The target is glutaredoxin-like protein C5orf63 homolog, from Nematocera, and the sequence used here may be a single domain of it.

Target sequence: MRRVFPWSCRRHSHRGKPTVTLFSTEACTLCHDVVQELQPFQERIELEVVDIGRKENVRFLRLYRYDIPVIFLNGEFISEHRLNLQLFRRKLEEFELYE

Starting minibinder, the first reference: QLSEARRELREAKARLDRMERVLREENPAAYEDFSQLKAKFDEAFEILMSGRAKSERSMVRRLRDTVKDLYEIIKEYGYGEEFGL

Modelled complex:
């Protein structure tokens, strides 16, 4: 299922590295697991962690509180509840080929 | 208990469906915000009503909380009085 990226300002990468957006909270164990799974990619991505527990993020809390971790790559939905590593690798490689 | 909660949630769903239809015609910005969360309500609602929830008590709580959040969106866009909220 595809979800619409919630930022009005697109997070498409400028130069060289795509942005991975992770919606999370500090207490989310599964979210910490995703951060660890993304470590091998740290030189290939810019990781943006959005803490949906912060008051300015209430719209994201409403939308994602039962689905975190929620992962987007350059505004394209990758997965929820866990990182779909297979899809993530594919989409990252596709981005890198057409950069 | 569970049958009363299911009836409550069915009534809430019908009310939310009416709200969504009104917003679709009258307020595109409100419709976008409302419909994103409403789709998640509908998905979870179908899981509960089809008997596929891993924990029915936990799913009822989640659905009730989501109804409250949807009503808050309605009020934030100025529709509270129209829908009696």
């Amino acid at each position: 299922m595809r979800r619409v990226f919630p930022w009005s300002c697109r997070r498409h990468s400028h130069r060289g590295k795509p942005t991975v957006t992770l919606f999370s909270t500090e207490a989310c164990t599964l979210c910490h697991d995703v951060v660890q799974e993304l470590q091998p990619f740290q030189e290939r991505i810019e990781l943006e962690v959005v803490d949906i527990g912060r008051k300015e993020n209430v719209r994201f809390l409403r939308l994602y509180r039962y689905d975190i971790p929620v992962i987007f790559l350059n505004g394209e939905f990758i997965s929820e509840h866990r990182l779909n590593l297979q899809l993530f690798r594919r989409k990252l490689e596709e981005f890198e080929l057409y950069e | 208990q569970l049958s009363e909660a299911r009836r409550e949630l069915r009534e809430a769903k019908a009310r939310l469906d009416r709200m969504e239809r009104v917003l679709r015609e009258e307020n595109p910005a409100a419709y976008e915000d409302f419909s994103q969360l409403k789709a998640k309500f509908d998905e979870a609602f179908e899981i509960l009503m089809s008997g596929r929830a891993k924990s029915e008590r936990s799913m009822v709580r989640r659905l009730r909380d989501t109804v409250k959040d949807l009503y808050e969106i309605i009020k934030e866009y100025g529709y509270g009085e129209e829908f009696g909220l």

Every structure and every binding outcome described here was computed, not measured, so each is an inference about binding and not an observation of it.

We began with a candidate carrying Q36F + K40R, and it was predicted to be a much weaker binder than the starting design. Both positions lie on the binder's helix 2. In the reference, Q36 only grazed the target's L63, while K40 did a good deal: it hydrogen-bonded to the backbone of L63, packed against that residue, and formed salt bridges with the target's D67 and E80. With both mutations in place, the model could no longer settle on a binding arrangement. Arginine keeps lysine's positive charge, so charge alone doesn't explain the loss, and the pair can't be separated.

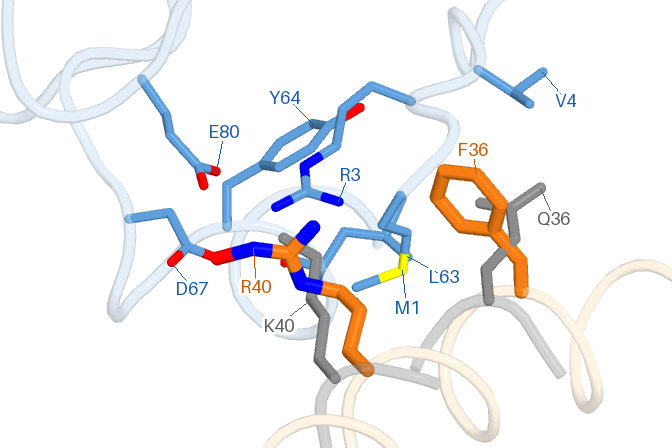
Q36F and K40R close up, old side chains gray and new ones orange, with target residues M1, R3, V4, L63, Y64, D67 and E80 in blue. In every panel, a dashed line is a polar contact in that particular model; a bond that most other predictions lack is treated as absent in the text.

The next candidate, L37D + T66Y, was also far inferior by the score. L37, on helix 2, had packed on the target's R62; T66, on helix 3, had made only slight contact with the target's Y66. No reliable placement survived the change. Aspartate gives up leucine's greasy surface, which may have cost packing, but the tyrosine came in at the same time and its share is unknown.

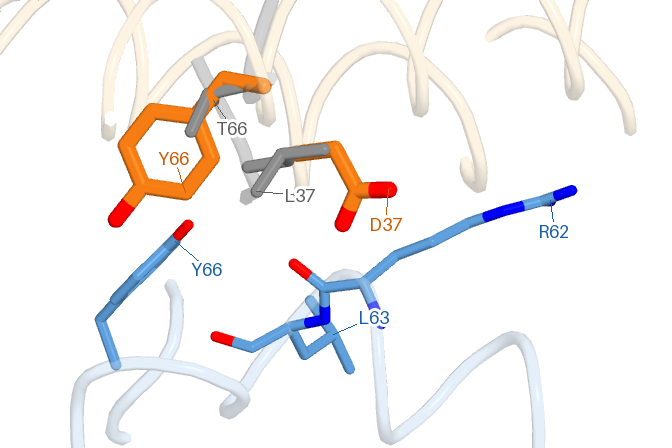
L37D and T66Y close up, with target residues R62, L63 and Y66.

Then came Q36G + D69G, and the modelled interface deteriorated badly. D69, on helix 3, had rested against the target's R62, an acidic side chain beside a basic one. Glycine has no side chain to offer at either position, and it also tends to loosen helices. Either effect could have contributed to the loss of a dependable pose.

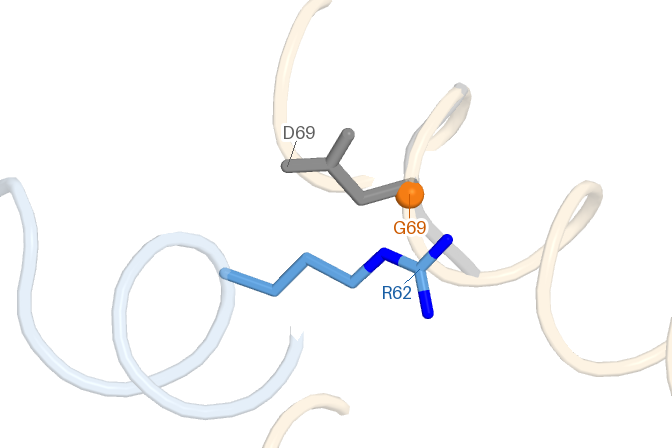
D69G close up, the variant laid onto the earlier design's pose, with target residue R62.

A triple candidate followed, R18K + Q36L + G84N, and it was predicted to be neutral, so the reference stayed as it was. R18 on helix 1 and G84 in a loop had no steady contact with the target, before or after. L36 touched the target's L63 as lightly as Q36 had. The binder did shift somewhat in the model, but without a meaningful change in predicted affinity.

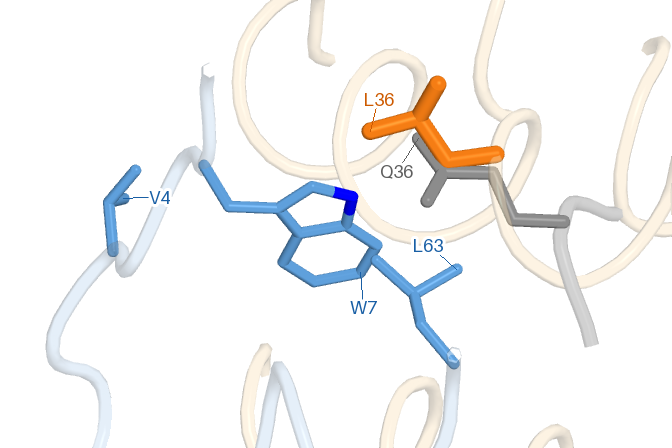
Q36L close up, with target residues V4, W7 and L63.

L37M + R62K + E76M was expected to be a far weaker binder. Here the helix 2 mutation was joined by two on helix 3, where the binder's R62 had packed on the target's Y66 and E76 had held a salt bridge with the target's R62. Methionine can't carry that charge, which is a plausible part of the damage. Since the model lost its confident pose, though, the contacts don't tell us which of the three mattered most.

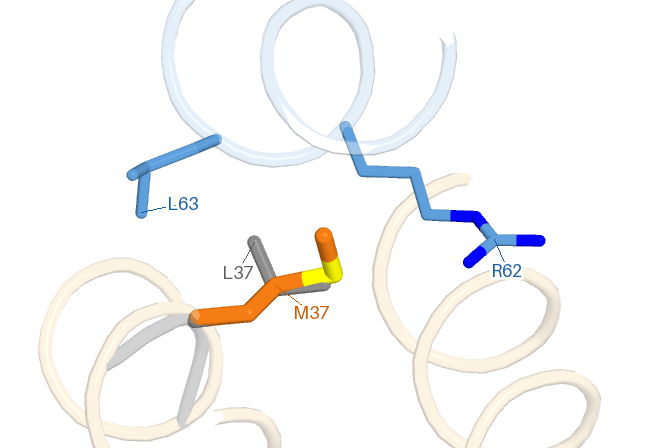
L37M close up, the variant laid onto the earlier design's pose, with target residues R62 and L63.

The next candidate, K40R + D65E + E76D, kept the charge at every position it changed, yet it was predicted to be strongly deleterious. K40 had its contacts with L63, D67 and E80; D65, on helix 3, had hydrogen-bonded to the target's Y66; E76 had paired with the target's R62. None of these could be confidently placed afterward. Matching the charge was evidently not enough, and side-chain length or shape may matter here too.

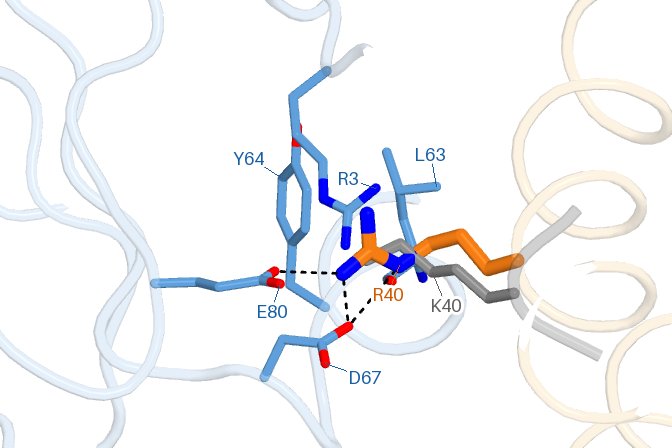
K40R close up, with target residues R3, L63, Y64, D67 and E80.

With L37V + D65E, predicted affinity rose, and this candidate became the new reference. V37 still packed on the target's R62. At position 65, the hydrogen bond to Y66 gave way to packing and a salt bridge with the target's R65, while K40 lost its packing on L63. A likely reason for the gain is the new pairing of opposite charges, but the two mutations were never tested apart. From here on, the reference carried V37 and E65.

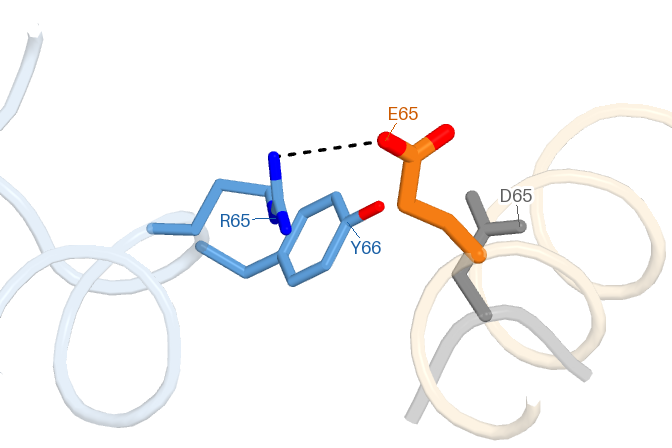
D65E close up, with target residues R65 and Y66.

S3R + E65D + D69Y was then tried on that reference, and it came out much the weaker binder in the prediction. S3, on helix 1, had no steady contact to lose. E65 had its salt bridge with the target's R65, and D69 now packed on R62 while also pairing with R65. Tyrosine removes the negative charge at 69, which may have hurt beside two arginines. The pose was lost as a whole, so that remains a guess.

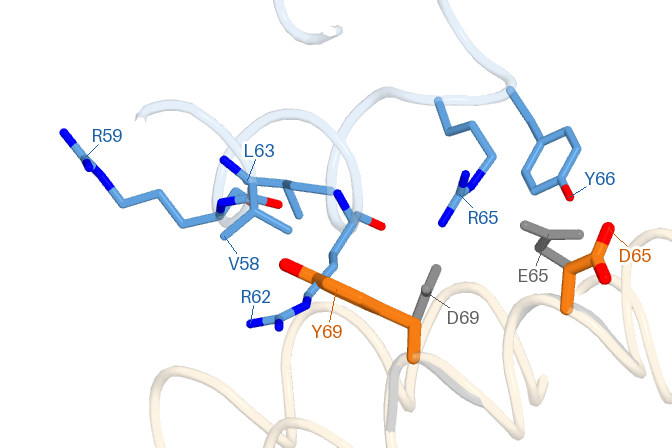
E65D and D69Y close up, the variant laid onto the earlier design's pose, with target residues V58, R59, R62, L63, R65 and Y66.

V37R + K40N fared no better: the modelled interface was far worse. V37 had packed on the target's R62, and K40 had bonded to the backbone of L63 and paired with D67. Arginine at 37 would put a positive charge near a positive residue, and asparagine can't form K40's salt bridge. Both changes run against the local charges, which fits the collapse of the predicted pose.

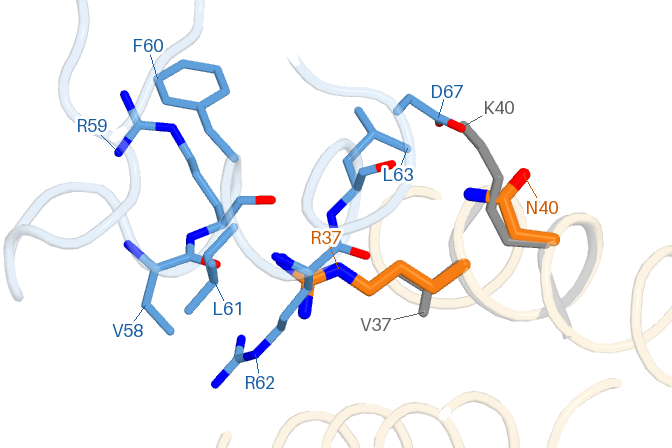
V37R and K40N close up, the variant laid onto the earlier design's pose, with target residues V58, R59, F60, L61, R62, L63 and D67.

D33E + Q36L + T66Y was predicted to be beneficial, and all three mutations passed into the reference. D33, on helix 2, had made no steady contact; E33 packed on the target's W7 and R59 and formed salt bridges with R59 and R62. L36 now packed on V4 and L63, and the binder's Y66 stacked up contact with the target's Y66. V37 gained packing on L63 as the whole binder shifted. The additional charge pairing and nonpolar contact probably helped, though no single mutation can claim the gain. Q36L had been neutral in other company, and T66Y had appeared in a candidate that failed.

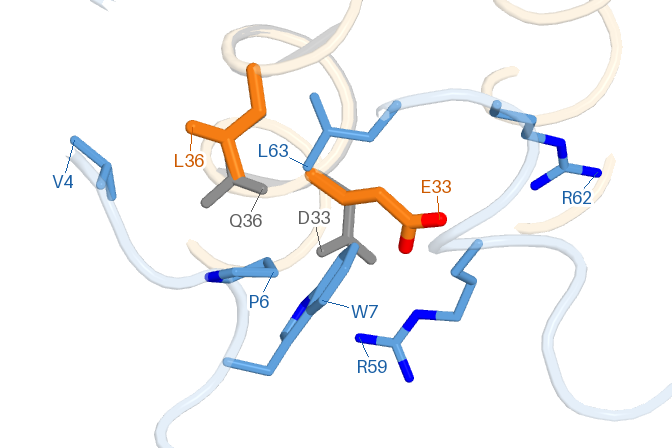
D33E and Q36L close up, the old binder laid onto the new pose, with target residues V4, P6, W7, R59, R62 and L63.

Against this updated reference, E65D + I73W + E76S was a much weaker binder by prediction. All three sit on helix 3. E65 had paired with the target's R65, I73 had packed on R62, and E76 had formed a salt bridge with R62. Serine gives up that last charge and tryptophan is far bulkier than isoleucine; either could have unsettled the helix against the target. The model offered no trustworthy pose to decide between them.

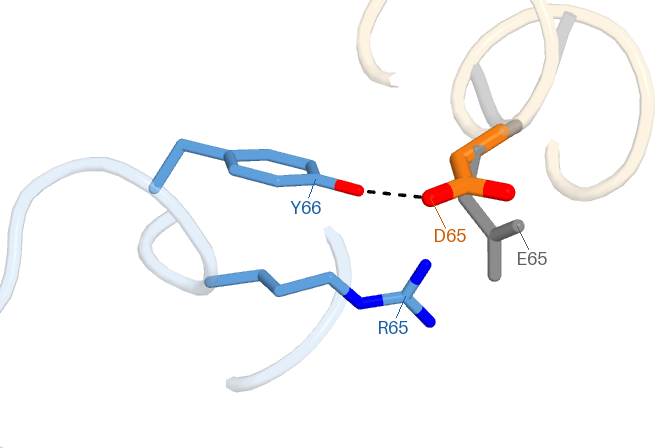
E65D close up, with target residues R65 and Y66.

E43D + R62E + D69S was inferior by the score, a plain loss but not a collapse. E43, on helix 2, touched nothing steadily in either version. E62 still packed on the target's Y66, and S69 still packed on the target's R62 but lost its salt bridge with R65. Some contacts were even gained: K40 bonded to the backbone of L63, and E72 paired with the target's R62. The missing charge at 69 is one possible reason that these gains didn't pay off.

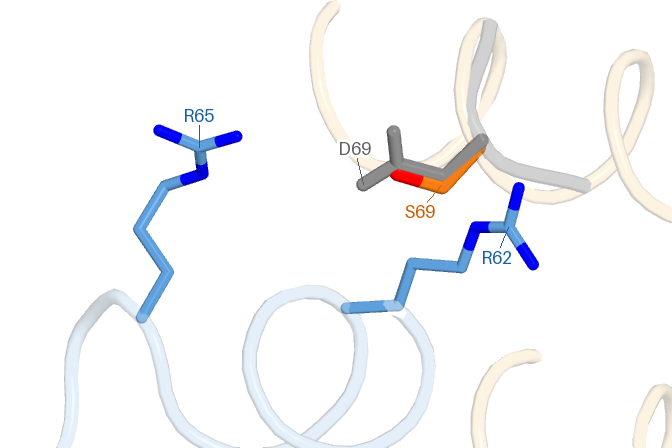
D69S close up, with target residues R62 and R65.

R62W + E65R also lowered predicted affinity, again plainly. W62 kept its packing on the target's Y66. R65 on the binder, however, now sat close to the target's R65, replacing an attraction with two like charges, even as it packed on both R65 and Y66. K40 regained its bond to the backbone of L63. The repulsion is the likeliest culprit, though the tryptophan can't be cleared.

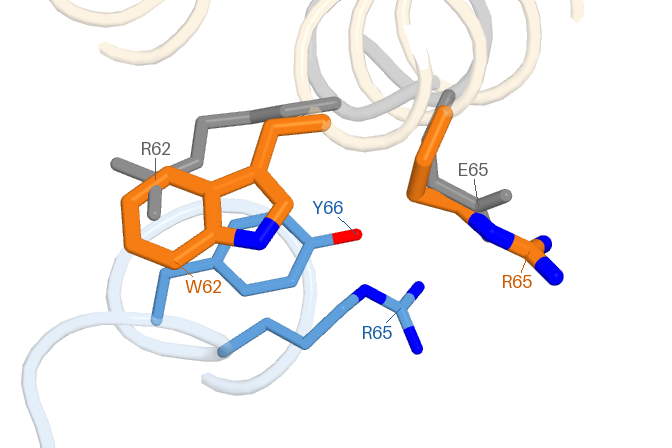
R62W and E65R close up, with target residues R65 and Y66.

V37W + K40Y + E65Q was expected to be a far weaker binder. V37 had been packing on the target's R62 and L63, K40 on L63 while pairing with D67, and E65 against R65 with its salt bridge. Two of these mutations removed charges that had partners, and the third put a very large side chain where a small one had fitted. The confident pose disappeared, consistent with either problem.

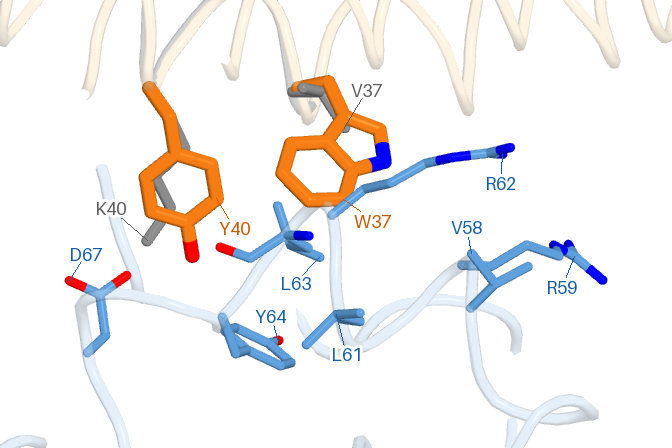
V37W and K40Y close up, the variant laid onto the earlier design's pose, with target residues V58, R59, L61, R62, L63, Y64 and D67.

For L36W + D69Y, the modelled interface deteriorated heavily. L36 had packed on the target's V4 and L63; D69 had packed on R62 and paired with R65. Tryptophan is nonpolar like leucine but much larger, so it may not have fitted. Tyrosine again took away the charge at 69. With no firm pose, the blame stays shared.

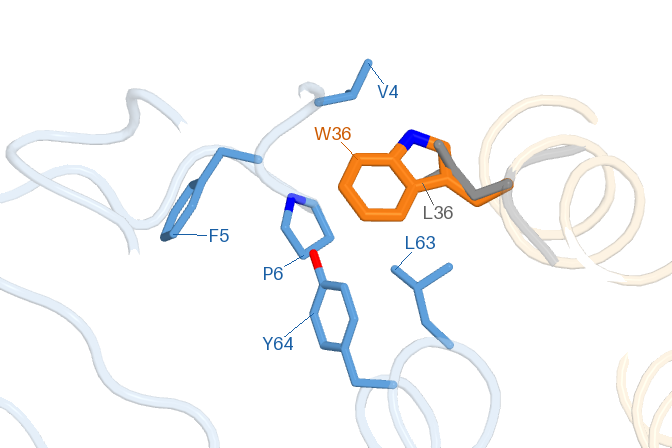
L36W close up, the variant laid onto the earlier design's pose, with target residues V4, F5, P6, L63 and Y64.

V37N + D69G + E72Q was likewise predicted to be strongly deleterious. Asparagine replaced a nonpolar side chain that had packed on R62 and L63, and glycine erased the one that had packed on R62 and paired with R65. E72, on helix 3, had only brushed the target's R62. Lost packing and lost charge are both reasonable explanations for the model's failure to place the binder.

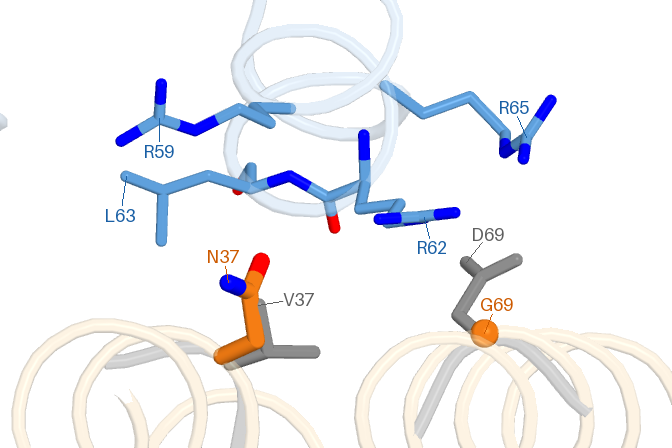
V37N and D69G close up, the variant laid onto the earlier design's pose, with target residues R59, R62, L63 and R65.

V37A + Y66E left a candidate expected to bind far more weakly. Alanine is nonpolar but smaller than valine, so it offers less surface to the target's R62 and L63. Glutamate at 66 replaced an aromatic ring that had packed on the target's Y66. The pose was no longer reliable, and the loss can't be divided between the two positions.

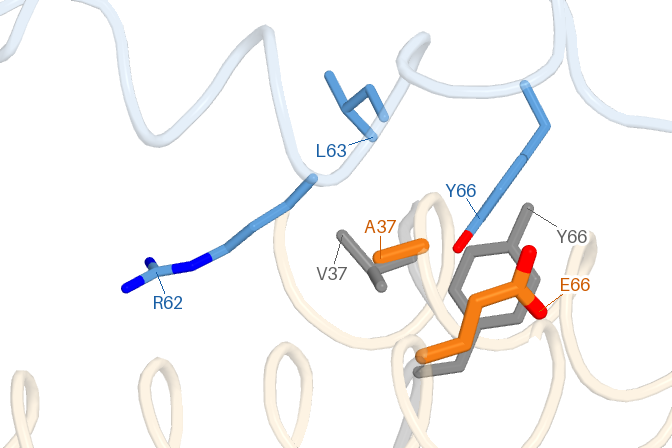
V37A and Y66E close up, with target residues R62, L63 and Y66.

Y66E returned in Y66E + E72Y, and predicted affinity again fell sharply. This time the model did show contacts: E66 only skimmed the target's Y66, while Y72 packed on the target's R62. New packing at 72 did not make up for the deficit. The faded aromatic contact at 66 is a sensible suspect, since this mutation was present in both of these failures, though never alone.

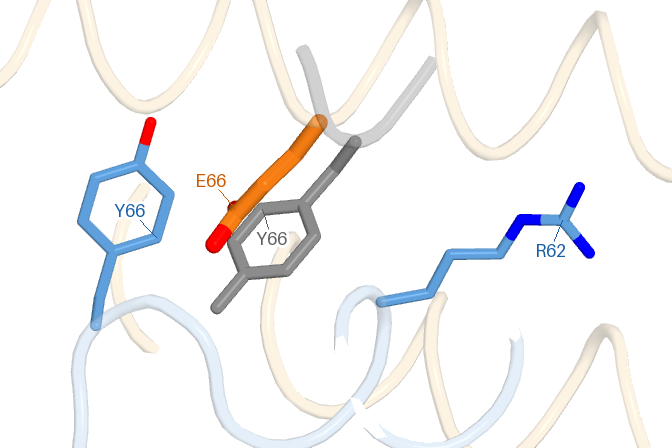
Y66E close up, with target residues R62 and Y66.

E65D + D69W was superior by the score and replaced the reference. D65 gave up the salt bridge with the target's R65 but hydrogen-bonded to Y66 and packed on it. W69 lost D69's pairing with R65, yet packed across L61, R62, R65 and Y66. K40 also bonded to the backbone of L63, and E72 formed a salt bridge with the target's R62. The broad aromatic surface of tryptophan probably outweighed the lost charge, but D65 arrived with it, so the credit stays joint.

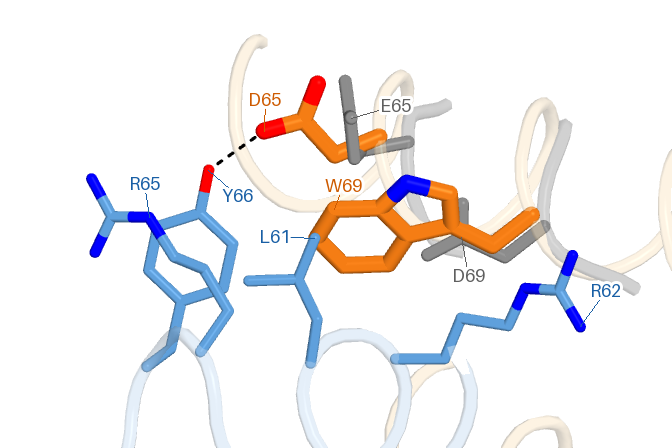
E65D and D69W close up, with target residues L61, R62, R65 and Y66.

That candidate is the overall best, and it is predicted to be a far stronger binder than the starting design. Compared with the start, it carries D33E, Q36L, L37V, T66Y and D69W; position 65 went to glutamate and came back to aspartate.

Final design: QLSEARRELREAKARLDRMERVLREENPAAYEEFSLVKAKFDEAFEILMSGRAKSERSMVRRLRDYVKWLYEIIKEYGYGEEFGL

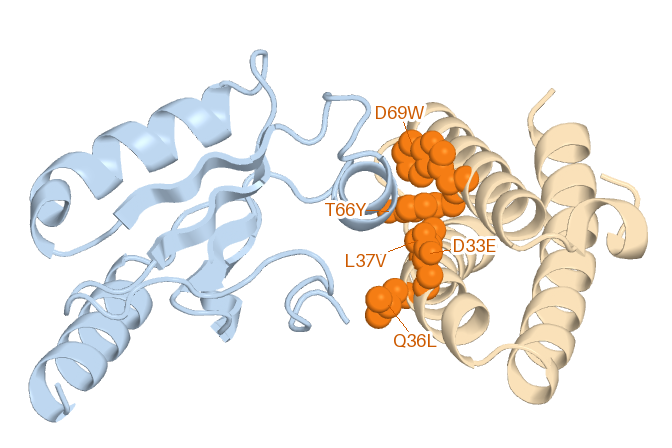
The whole final complex, target pale blue and binder pale orange, with the side chains that differ from the start shown as orange spheres.

So what does this target want from a binder? The predictions favor two helices that meet an arginine-rich surface with both acids and nonpolar side chains. On helix 2, E33 reaches the target's R59 and R62 and packs on W7. Leucine suits 36, beside L63; phenylalanine, tryptophan and glycine there all appeared in candidates that failed. Position 37 favors a mid-sized nonpolar side chain: valine sits in the best design, while charged, polar, very small and very large replacements all came with heavy losses, as did methionine. Lysine is worth keeping at 40, where it pairs with D67 and bonds to the backbone of L63. Arginine, asparagine and tyrosine all coincided with collapse, always alongside other mutations.

On helix 3, position 65 favors an acid, near the target's R65 and Y66. Both aspartate and glutamate appeared in successful designs, and the choice seems to depend on the neighbors; arginine and glutamine did not prosper. Tyrosine looks good at 66 in the present setting, and glutamate looks poor. At 69, tryptophan is favored for its wide packing, but tyrosine was in two failures, so an aromatic ring by itself is no guarantee. The binder's R62 packs on the target's Y66, and lysine, glutamate and tryptophan there all came with losses. E72 and E76 pair with the target's R62 and I73 packs on it, so these are best left alone.

What the predictions advise against is placing positive charge beside the target's arginines, discarding acids that already have partners, and swapping in bulk without room for it. Because every candidate changed at least two positions, these are leanings rather than proofs, and testing the mutations one at a time would sharpen them.